# Tuning an antibody against a deazaflavin-dependent oxidoreductase

The target is a bacterial deazaflavin-dependent oxidoreductase of the nitroreductase family. The site spans a helix near its N-terminus, the glycine-rich loop that follows, and parts of another loop and helix.

Target sequence: MSEQQDFNRSVIEEFRANGGRVGGPLAGAELVLVTHTGARTGRTLTTPLGHFRVGDEVVVVAANRGSARHPSWYHNLVANPSVTVEDGESTYAATAVVAQGAERARLWEAIAGSRPFFRDFQEKAGAREIPVVVLRRT

The binder is an antibody Fv, numbered sequentially along each chain.

Starting design: VH: QVQLQESGPGLVKPSQTLSLTCSFSGFSLYMDYSSDGWIRQPSGKGLEWLAHIAFFDKTDYNPSLKSRLTISKDTSKNQVSLKITSVTAADTAVYFCAHMSYLTSGFAYWGQGTLVTVSS VL: DIQMTQSTSSLSASVGDRVTITCRASQSIGSWLNWYQQKPGKAVKLLIYYASNLQSGVPSRFSGSGSGTDYTLTISSLQQEDFATYFCQQTRNIPFTFGQGTKLEIK

Backbone model:
């Protein structure tokens, strides 16, 4: 928990200082910063997330390393879908929309097709269907 | 205990494809926020990073060799492989595989290396 | 590409000496700098990561410092087992580049 918070803080600082680029094991990563509201606490939180572009849409995947549980940021986005996105040097308001049905299937296949790693996470997650979340600019 | 072991052909003729495999034990290649890669060292010379598979299976290559390199992962065998096409004598080196985790931010685990000689 | 330069290719020292090895990056690398030790016939060993963090199992006589473009590895009191070649590496940008190495030899 504290190591994850320290990691997130250092990534956020580096992201902001370098136009969205971060080094080390994340060198070359396609990251966004998502500022969201804690569902339980009401606190403002910023989380660095890997993102995917599918057509014109910015998509994040709530894989949580294949855990049977959703990540906290997913619950926050469901409770309050109004977020701020930092993408490169751009900052904009967005609505988090959880993809469902055919839209989810299309986005999942686009992402997991290019990153087969996500299929392994879905197997590990078992009954938890990994959410696919679109960040729609408002 | 984390261990990495390279396996390769030893001798390859010019213009052929060099194939290398790194076998991992003591952890699963399902860890995100890591880099599993290849580094080579010609005799008496320095280290050259070649390629890696990183978070979410993102692949990156050294641009100086990019068109000749292909890196791939087989999670069922816990292996990472590298192919180098159209080899020349300049590709003669000891080849290492190495693992960098988010927590260390450096390549904390290396194989012992495997020598590949490109010769007629 | 970010070029890493170790200005000294070979350095002679005696057991007990304080040794400093330097490394310079062609542009700022934000402390994404690692130090490695290599001995013939042995696996490469990580000593220092993120400029100043001591890797687990590495003796405390090793330390790293620096920021921006200029970095140093220090061995406070050289031991017999420390005679080896030392490489710096940046992991700020792909490709992850190494310095050419500094060979530390017995005087």
């Amino acid at each position: 928990m504290s190591e994850q918070q320290d990691f997130n803080r250092s990534v956020i600082e580096e992201f902001r200082a370098n136009g969205g680029r971060v080094g080390g094991p994340l060198a070359g990563a396609e990251l966004v910063l998502v500022t969201h509201t804690g569902a339980r606490t009401g606190r403002t939180l910023t989380t660095p997330l890997g993102h995917f572009r599918v057509g014109d849409e910015v998509v994040v995947v709530a894989a949580n390393r294949g855990s049977a549980r959703h990540p906290s940021w997913y619950h926050n986005l469901v409770a309050n879908p109004s977020v701020t996105v930092e993408d490169g040097e751009s900052t904009y308001a967005a609505t988090a929309v959880v993809a469902q049905g055919a839209e989810r299937a299309r986005l999942w296949e686009a992402i997991a097709g290019s990153r087969p790693f996500f299929r392994d996470f879905q197997e590990k997650a078992g009954a938890r269907e990994i959410p696919v979340v679109v960040l729609r600019r408002t | 205990q984390v261990q990495l072991q390279e396996s390769g052909p030893g001798l390859v003729k010019p213009s052929q494809t060099l194939s290398l495999t790194c076998s991992f034990s003591g952890f699963s290649l399902y860890m995100d926020y890591s880099s599993d890669g290849w580094i080579r060292q010609p005799s008496g010379k320095g280290l050259e990073w070649l390629a890696h598979i990183a978070f979410f299976d993102k692949t990156d290559y050294n641009p100086s060799l990019k068109s000749r390199l292909t890196i791939s992962k087989d999670t069922s065998k816990n292996q990472v492989s590298l192919k180098i096409t159209s080899v020349t004598a300049a590709d003669t080196a000891v080849y290492f595989c190495a693992h960098m985790s988010y927590l260390t931010s450096g390549f904390a685990y290396w194989g012992q290396g495997t020598l590949v000689t490109v010769s007629s | 590409d970010i070029q890493m330069t170790q200005s000294t290719s070979s350095l002679s020292a005696s057991v007990g000496d304080r040794v400093t090895i330097t490394c310079r990056a062609s542009q700022s690398i934000g402390s994404w700098l690692n130090w490695y030790q290599q001995k013939p016939g042995k696996a490469v060993k990580l000593l220092i990561y993120y400029a100043s963090n001591l890797q687990s199992g590495v003796p405390s006589r090793f330390s790293g410092s620096g920021s921006g473009t200029d970095y140093t590895l220090t061995i406070s009191s050289l031991q017999q087992e420390d005679f080896a070649t030392y490489f710096c590496q940046q992991t700020r940008n792909i490709p992850f580049t190494f310095g050419q190495g500094t060979k530390l030899e017995i005087k």

Every structure and effect on binding here is computed from a model of the interface, not measured.

## 1. Heavy-chain p.Phe56Ser

What effect does heavy-chain p.Phe56Ser have on binding?

Prediction: Strongly negative.

Phe56 rests against target Gly50, Phe52, Phe117 and Phe118 and makes a backbone hydrogen bond to target Arg115. With serine, the antibody cannot be placed reliably, suggesting that this aromatic patch needs a large nonpolar partner. The starting design stays.

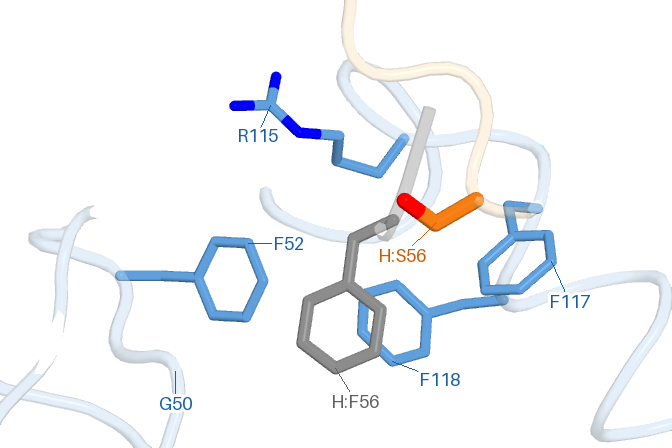
Heavy-chain p.Phe56Ser overlaid on the earlier pose, with the old side chain gray, the new one orange, and target residues including Phe52, Phe117 and Phe118 blue. These views use one predicted model apiece and draw its polar contacts as dashes; only those that persist from model to model count as bonds in the text.

## 2. Light-chain p.Trp32Arg

Does light-chain p.Trp32Arg give stronger binding than the best design so far?

Prediction: Yes, much stronger.

Trp32 hydrogen-bonds to target Glu14 and lies along target Gly23 to Pro25. Arginine still touches Gly23 and takes over the Glu14 salt bridge from light-chain Arg92. Meanwhile, heavy-chain Tyr102 gains contact with target Ser10 and Val11, and heavy-chain Ser35 with target Pro25. The new charge pair may seat both chains better. This change carries forward.

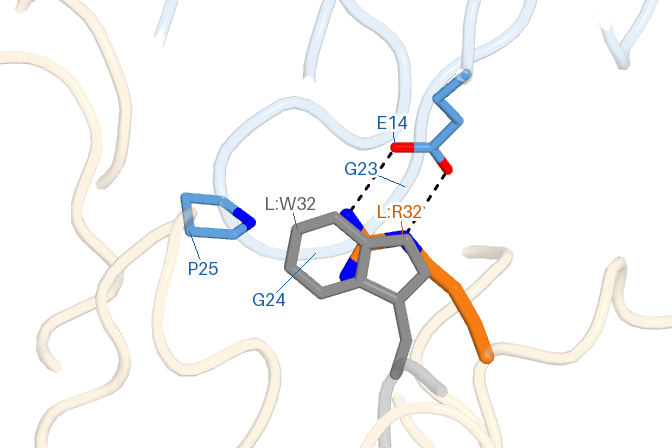
Light-chain p.Trp32Arg with target Glu14, Gly23, Gly24 and Pro25.

## 3. Light-chain p.Thr91Ser

Does binding drop after light-chain p.Thr91Ser?

Prediction: No, it stays about level.

Both residues form a backbone-to-backbone hydrogen bond with target Gly24, so threonine's extra methyl group seems dispensable. Thr91 stays.

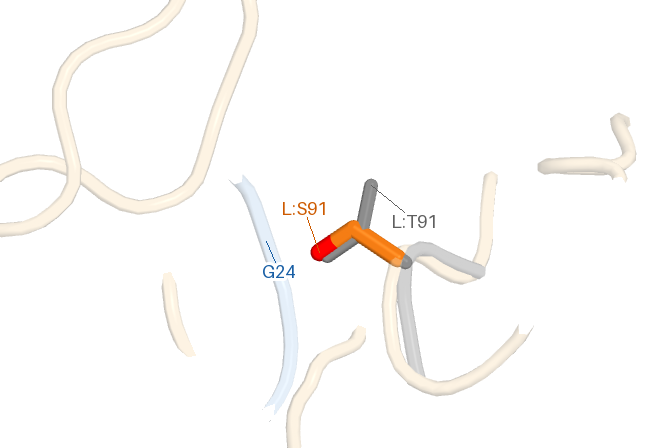
Light-chain p.Thr91Ser with target Gly24.

## 4. Heavy-chain p.Lys58Val

Is heavy-chain p.Lys58Val an upgrade?

Prediction: No, a downgrade.

Lysine only grazes target Ala27, and valine only grazes target Arg115 and Phe117. Heavy-chain Leu103 loses contact with target Asp6, but these differences do not clearly explain the decline. Lys58 stays.

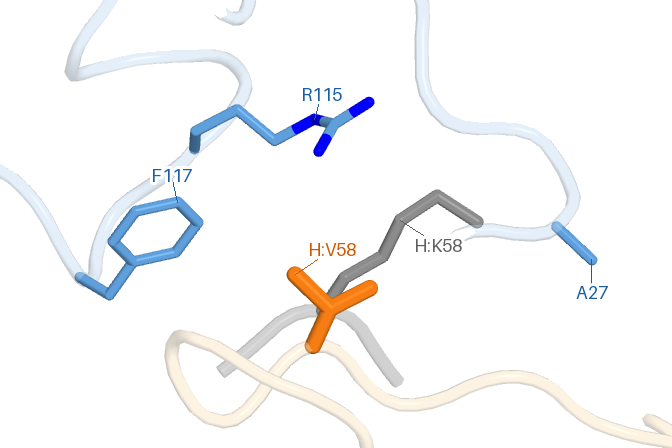
Heavy-chain p.Lys58Val with target Ala27, Arg115 and Phe117.

## 5. Light-chain p.Thr91Gln

Is light-chain p.Thr91Gln harmful or helpful?

Prediction: Harmful, apparently.

The backbone bond to target Gly24 survives, and light-chain Arg32 adds a hydrogen bond to the target Gly23 backbone. However, heavy-chain Tyr102 loses target Ser10 and Val11, and heavy-chain Ser35 loses target Pro25. Since serine is tolerated, glutamine may be too long to preserve the surrounding fit. Thr91 remains.

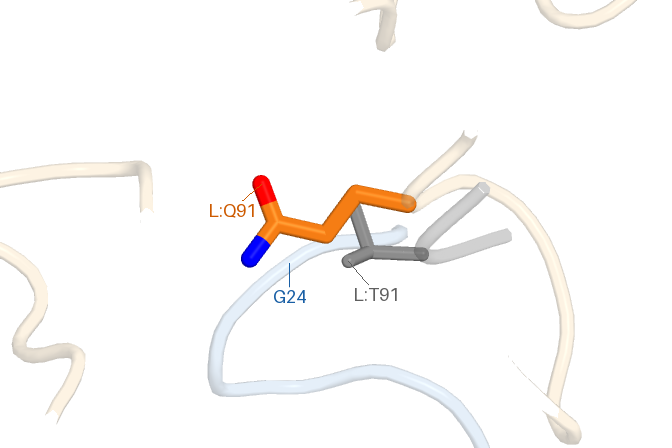
Light-chain p.Thr91Gln with target Gly24.

## 6. Heavy-chain p.Met100Ile

Can the heavy-chain p.Met100Ile candidate out-bind the best design so far?

Prediction: No, it falls far short.

Met100 lies against target Gly24 and Pro25, whereas isoleucine yields no dependable model of the complex. Both are hydrophobic, so shape probably matters: flexible methionine may fit where a branch near the backbone cannot. Met100 stays.

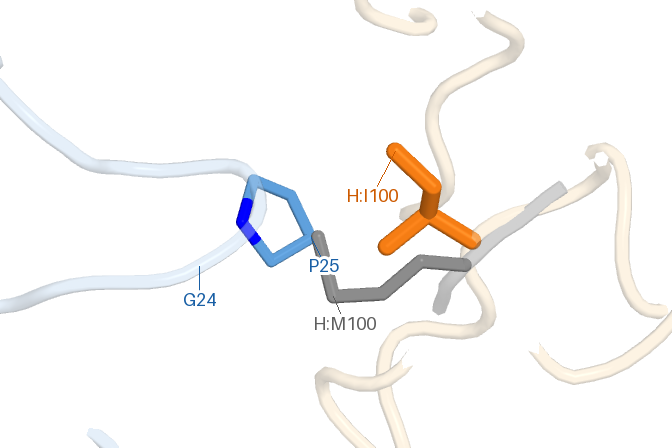
Heavy-chain p.Met100Ile overlaid on the earlier pose, with target Gly24 and Pro25.

## 7. Light-chain p.Arg92Ile

What is the effect of light-chain p.Arg92Ile on binding?

Prediction: Roughly neutral.

Arg92 hydrogen-bonds to target Asn18 but sits near target Arg21, another positive charge. Isoleucine gives up that bond and leans on Arg21 instead. New hydrogen bonds link light-chain Ser28 to target Arg21 and heavy-chain Tyr33 to target Arg65. Gains and losses plausibly cancel, and Arg92 stays.

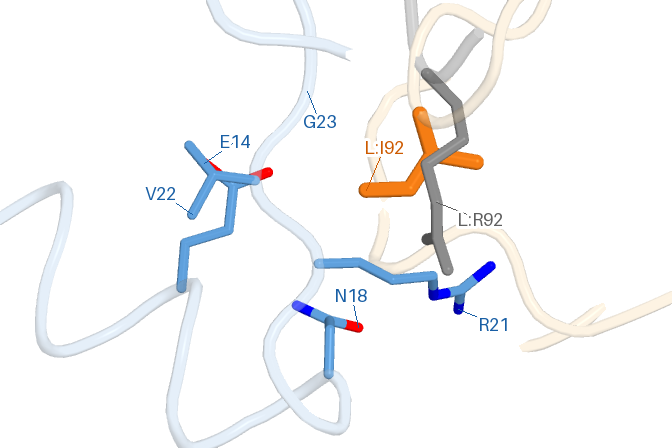
Light-chain p.Arg92Ile with target Glu14, Asn18 and Arg21.

## 8. Heavy-chain p.Tyr102Gly

Does heavy-chain p.Tyr102Gly strengthen binding?

Prediction: No, binding weakens.

Tyr102, in CDR-H3, bridges the target's helix (Phe7, Ser10, Val11) and loop (Pro25, Leu26) while hydrogen-bonding to target Glu14. Glycine merely brushes Phe7 and Pro25, probably leaving that space unfilled. Tyr102 stays.

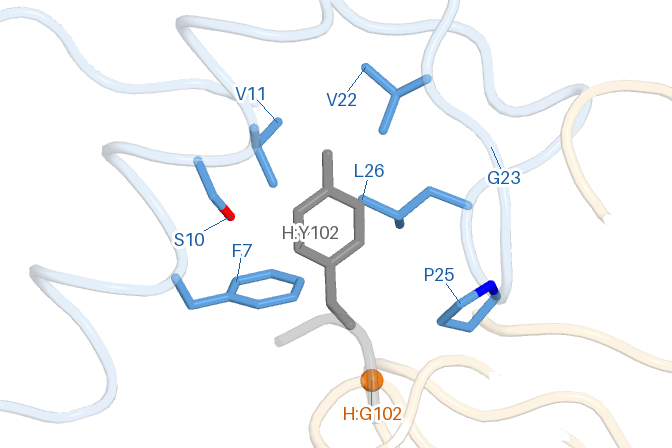
Heavy-chain p.Tyr102Gly with target Phe7, Ser10, Val11, Pro25 and Leu26.

## 9. Heavy-chain p.Tyr102Pro

Does binding go down with heavy-chain p.Tyr102Pro?

Prediction: Yes, it goes down.

Of tyrosine's partners, proline retains only target Phe7. Like glycine, it lacks the reach and the hydroxyl group that seem to suit this spot. The change is dropped.

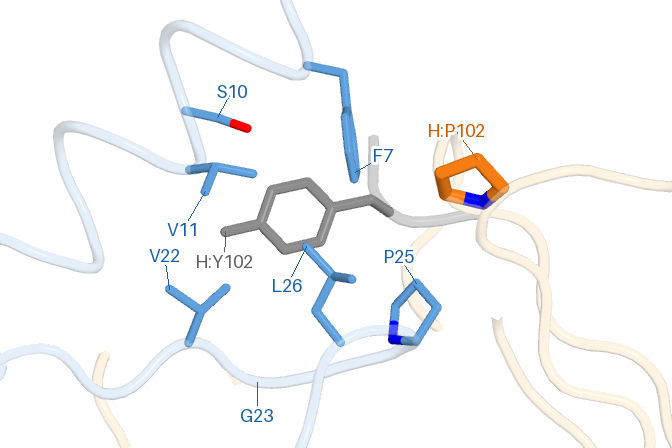
Heavy-chain p.Tyr102Pro with target Phe7, Ser10, Val11, Pro25 and Leu26.

## 10. Light-chain p.Ile94Val

Is light-chain p.Ile94Val an upgrade?

Prediction: Yes, an upgrade.

Ile94, in CDR-L3, presses against target Ala27, while valine, a carbon smaller, hardly reaches it. Less bulk may ease crowding, although the contacts alone do not explain the gain. Val94 joins light-chain Arg32 in the best design so far.

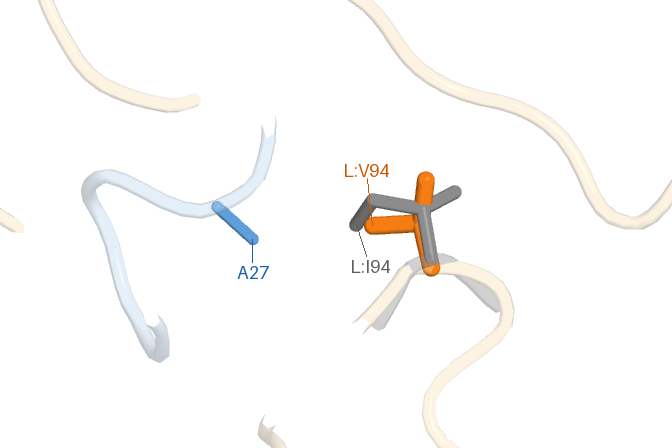
Light-chain p.Ile94Val with target Ala27.

## 11. Heavy-chain p.Asp57Gly

Does heavy-chain p.Asp57Gly harm or help?

Prediction: It appears to harm.

Asp57 has no consistent target contact at this stage, and glycine only skims target Phe117. Elsewhere, heavy-chain Tyr102 loses its hydrogen bond to target Glu14, and both it and heavy-chain Ser35 lose target Pro25. Glycine may act indirectly by loosening CDR-H2. Asp57 stays.

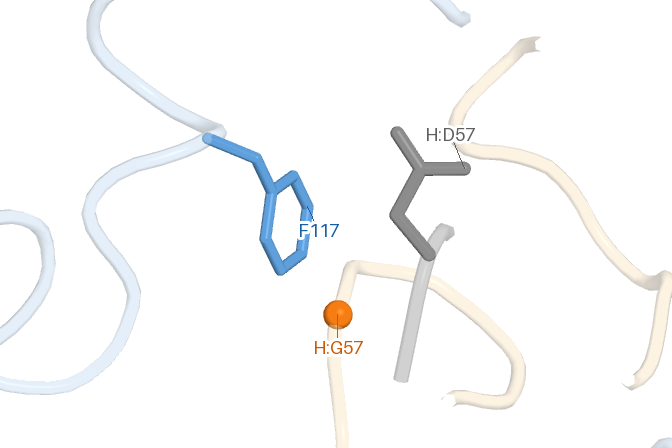
Heavy-chain p.Asp57Gly with target Phe117.

## 12. Heavy-chain p.Met31Ser

Can the heavy-chain p.Met31Ser candidate bind better than the best design so far?

Prediction: No, it roughly ties.

Met31, in CDR-H1, has no lasting target contact, and serine scarcely meets target Arg65. A new backbone hydrogen bond between heavy-chain Phe55 and target Pro25 brings no evident advantage. Met31 stays.

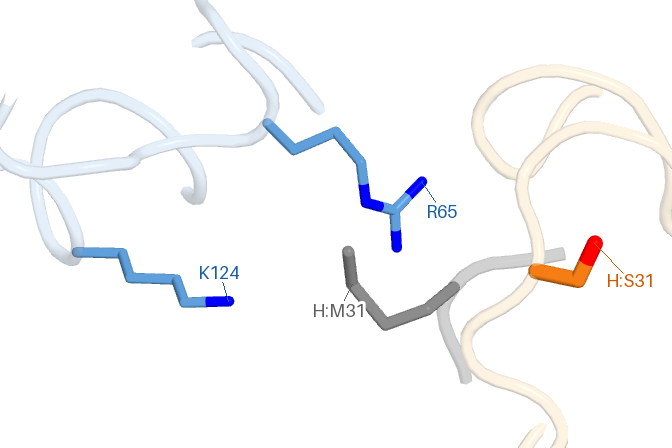
Heavy-chain p.Met31Ser with target Arg65 and Lys124.

## 13. Heavy-chain p.Asp60Asn

How does heavy-chain p.Asp60Asn affect binding?

Prediction: Negatively.

Asp60 makes no regular target contact, while uncharged asparagine meets target Gly28 and the antibody shifts. Heavy-chain Phe56 trades target Phe121 for Phe52 and Phe118, heavy-chain Ser35 loses target Pro25, and heavy-chain Tyr102 loses target Ser10. The rearrangement may cost more than the new contacts provide. Asp60 stays.

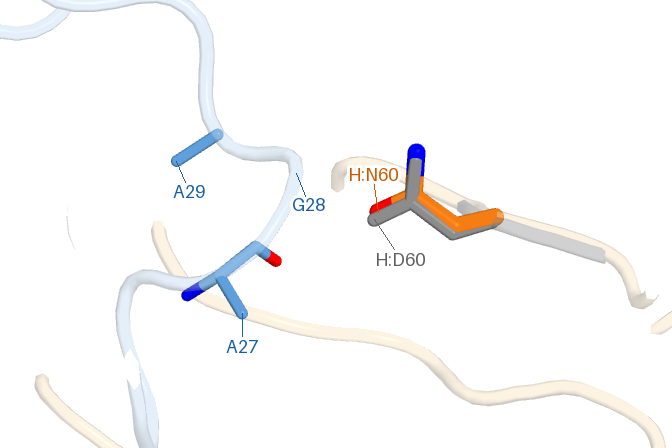
Heavy-chain p.Asp60Asn with target Ala27, Gly28 and Ala29, the old binder overlaid on the new pose.

## 14. Light-chain p.Arg32Tyr

Does light-chain p.Arg32Tyr bring stronger binding?

Prediction: No, binding weakens.

Tyrosine keeps contact with target Gly23 and Gly24 but replaces the salt bridge to target Glu14 with a hydrogen bond. Light-chain Arg92 resumes that salt bridge, while heavy-chain Tyr102 loses target Ser10 and Val11, and heavy-chain Ser35 loses target Pro25. This echoes the tryptophan arrangement, suggesting that charge serves better here than an aromatic ring. Arg32 stays.

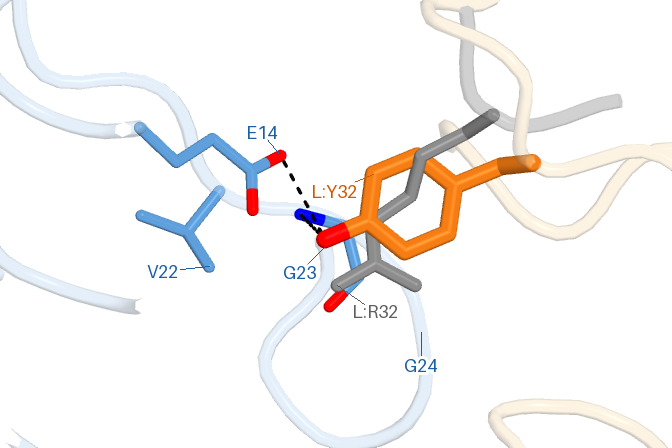
Light-chain p.Arg32Tyr with target Glu14, Val22, Gly23 and Gly24.

## 15. Light-chain p.Phe96Asn

Does binding fall after light-chain p.Phe96Asn?

Prediction: Yes, sharply.

Phe96 covers target Gly24 and Ala27. The smaller, polar asparagine makes only glancing contact with Ala27, and the antibody moves: heavy-chain Phe56 trades target Phe121 for Gly50 and Phe52, and heavy-chain Tyr102 loses target Ser10 and Val11. The ring probably provides a platform for the target loop. Phe96 stays.

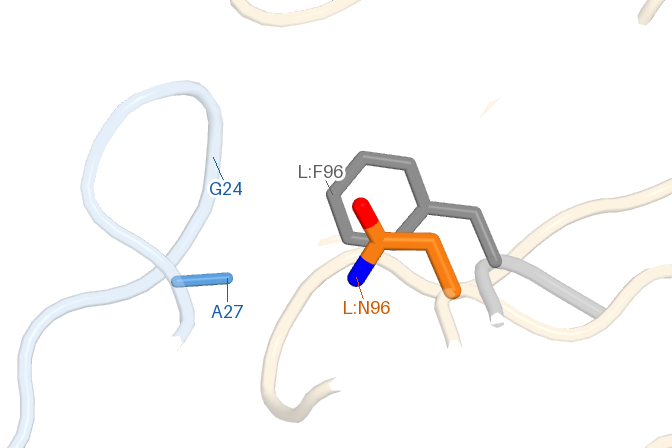
Light-chain p.Phe96Asn with target Gly24 and Ala27.

## What this target wants from a binder

The best design overall carries light-chain p.Trp32Arg and p.Ile94Val. It is predicted to bind far better than the starting design, with a confidently modelled interface.

Final design: VH: QVQLQESGPGLVKPSQTLSLTCSFSGFSLYMDYSSDGWIRQPSGKGLEWLAHIAFFDKTDYNPSLKSRLTISKDTSKNQVSLKITSVTAADTAVYFCAHMSYLTSGFAYWGQGTLVTVSS VL: DIQMTQSTSSLSASVGDRVTITCRASQSIGSRLNWYQQKPGKAVKLLIYYASNLQSGVPSRFSGSGSGTDYTLTISSLQQEDFATYFCQQTRNVPFTFGQGTKLEIK

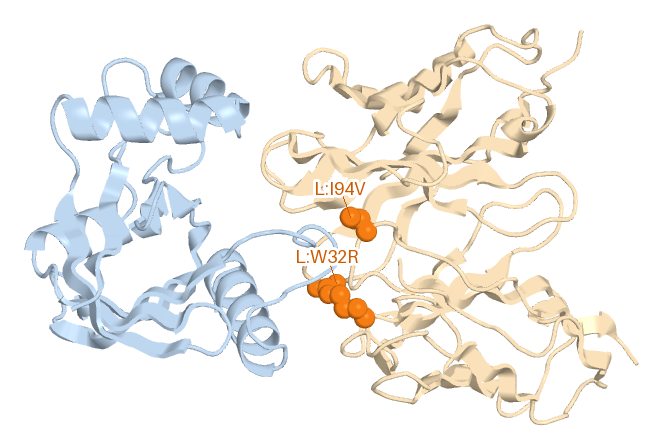
The final complex, with the target pale blue, the binder pale orange and the changed side chains as orange spheres.

The predictions favor a close fit around the target's glycine-rich loop, with flexible methionine at heavy-chain 100 and an aromatic ring at light-chain 96. Light-chain 91 bonds through its backbone and does best with a small side chain, while light-chain 94 prefers valine to isoleucine.

At the helices, they favor a positive charge at light-chain 32 facing target Glu14, tyrosine at heavy-chain 102 spanning helix and loop, and phenylalanine at heavy-chain 56 against target Phe117 and Phe121. Light-chain 92 and heavy-chain 31 tolerate the changes tried.

They argue against shrinking the aromatic anchors, branching at heavy-chain 100, lengthening light-chain 91 or placing a ring at light-chain 32. They also favor keeping heavy-chain Asp57, Lys58 and Asp60, which appear to matter despite having little direct contact with the target.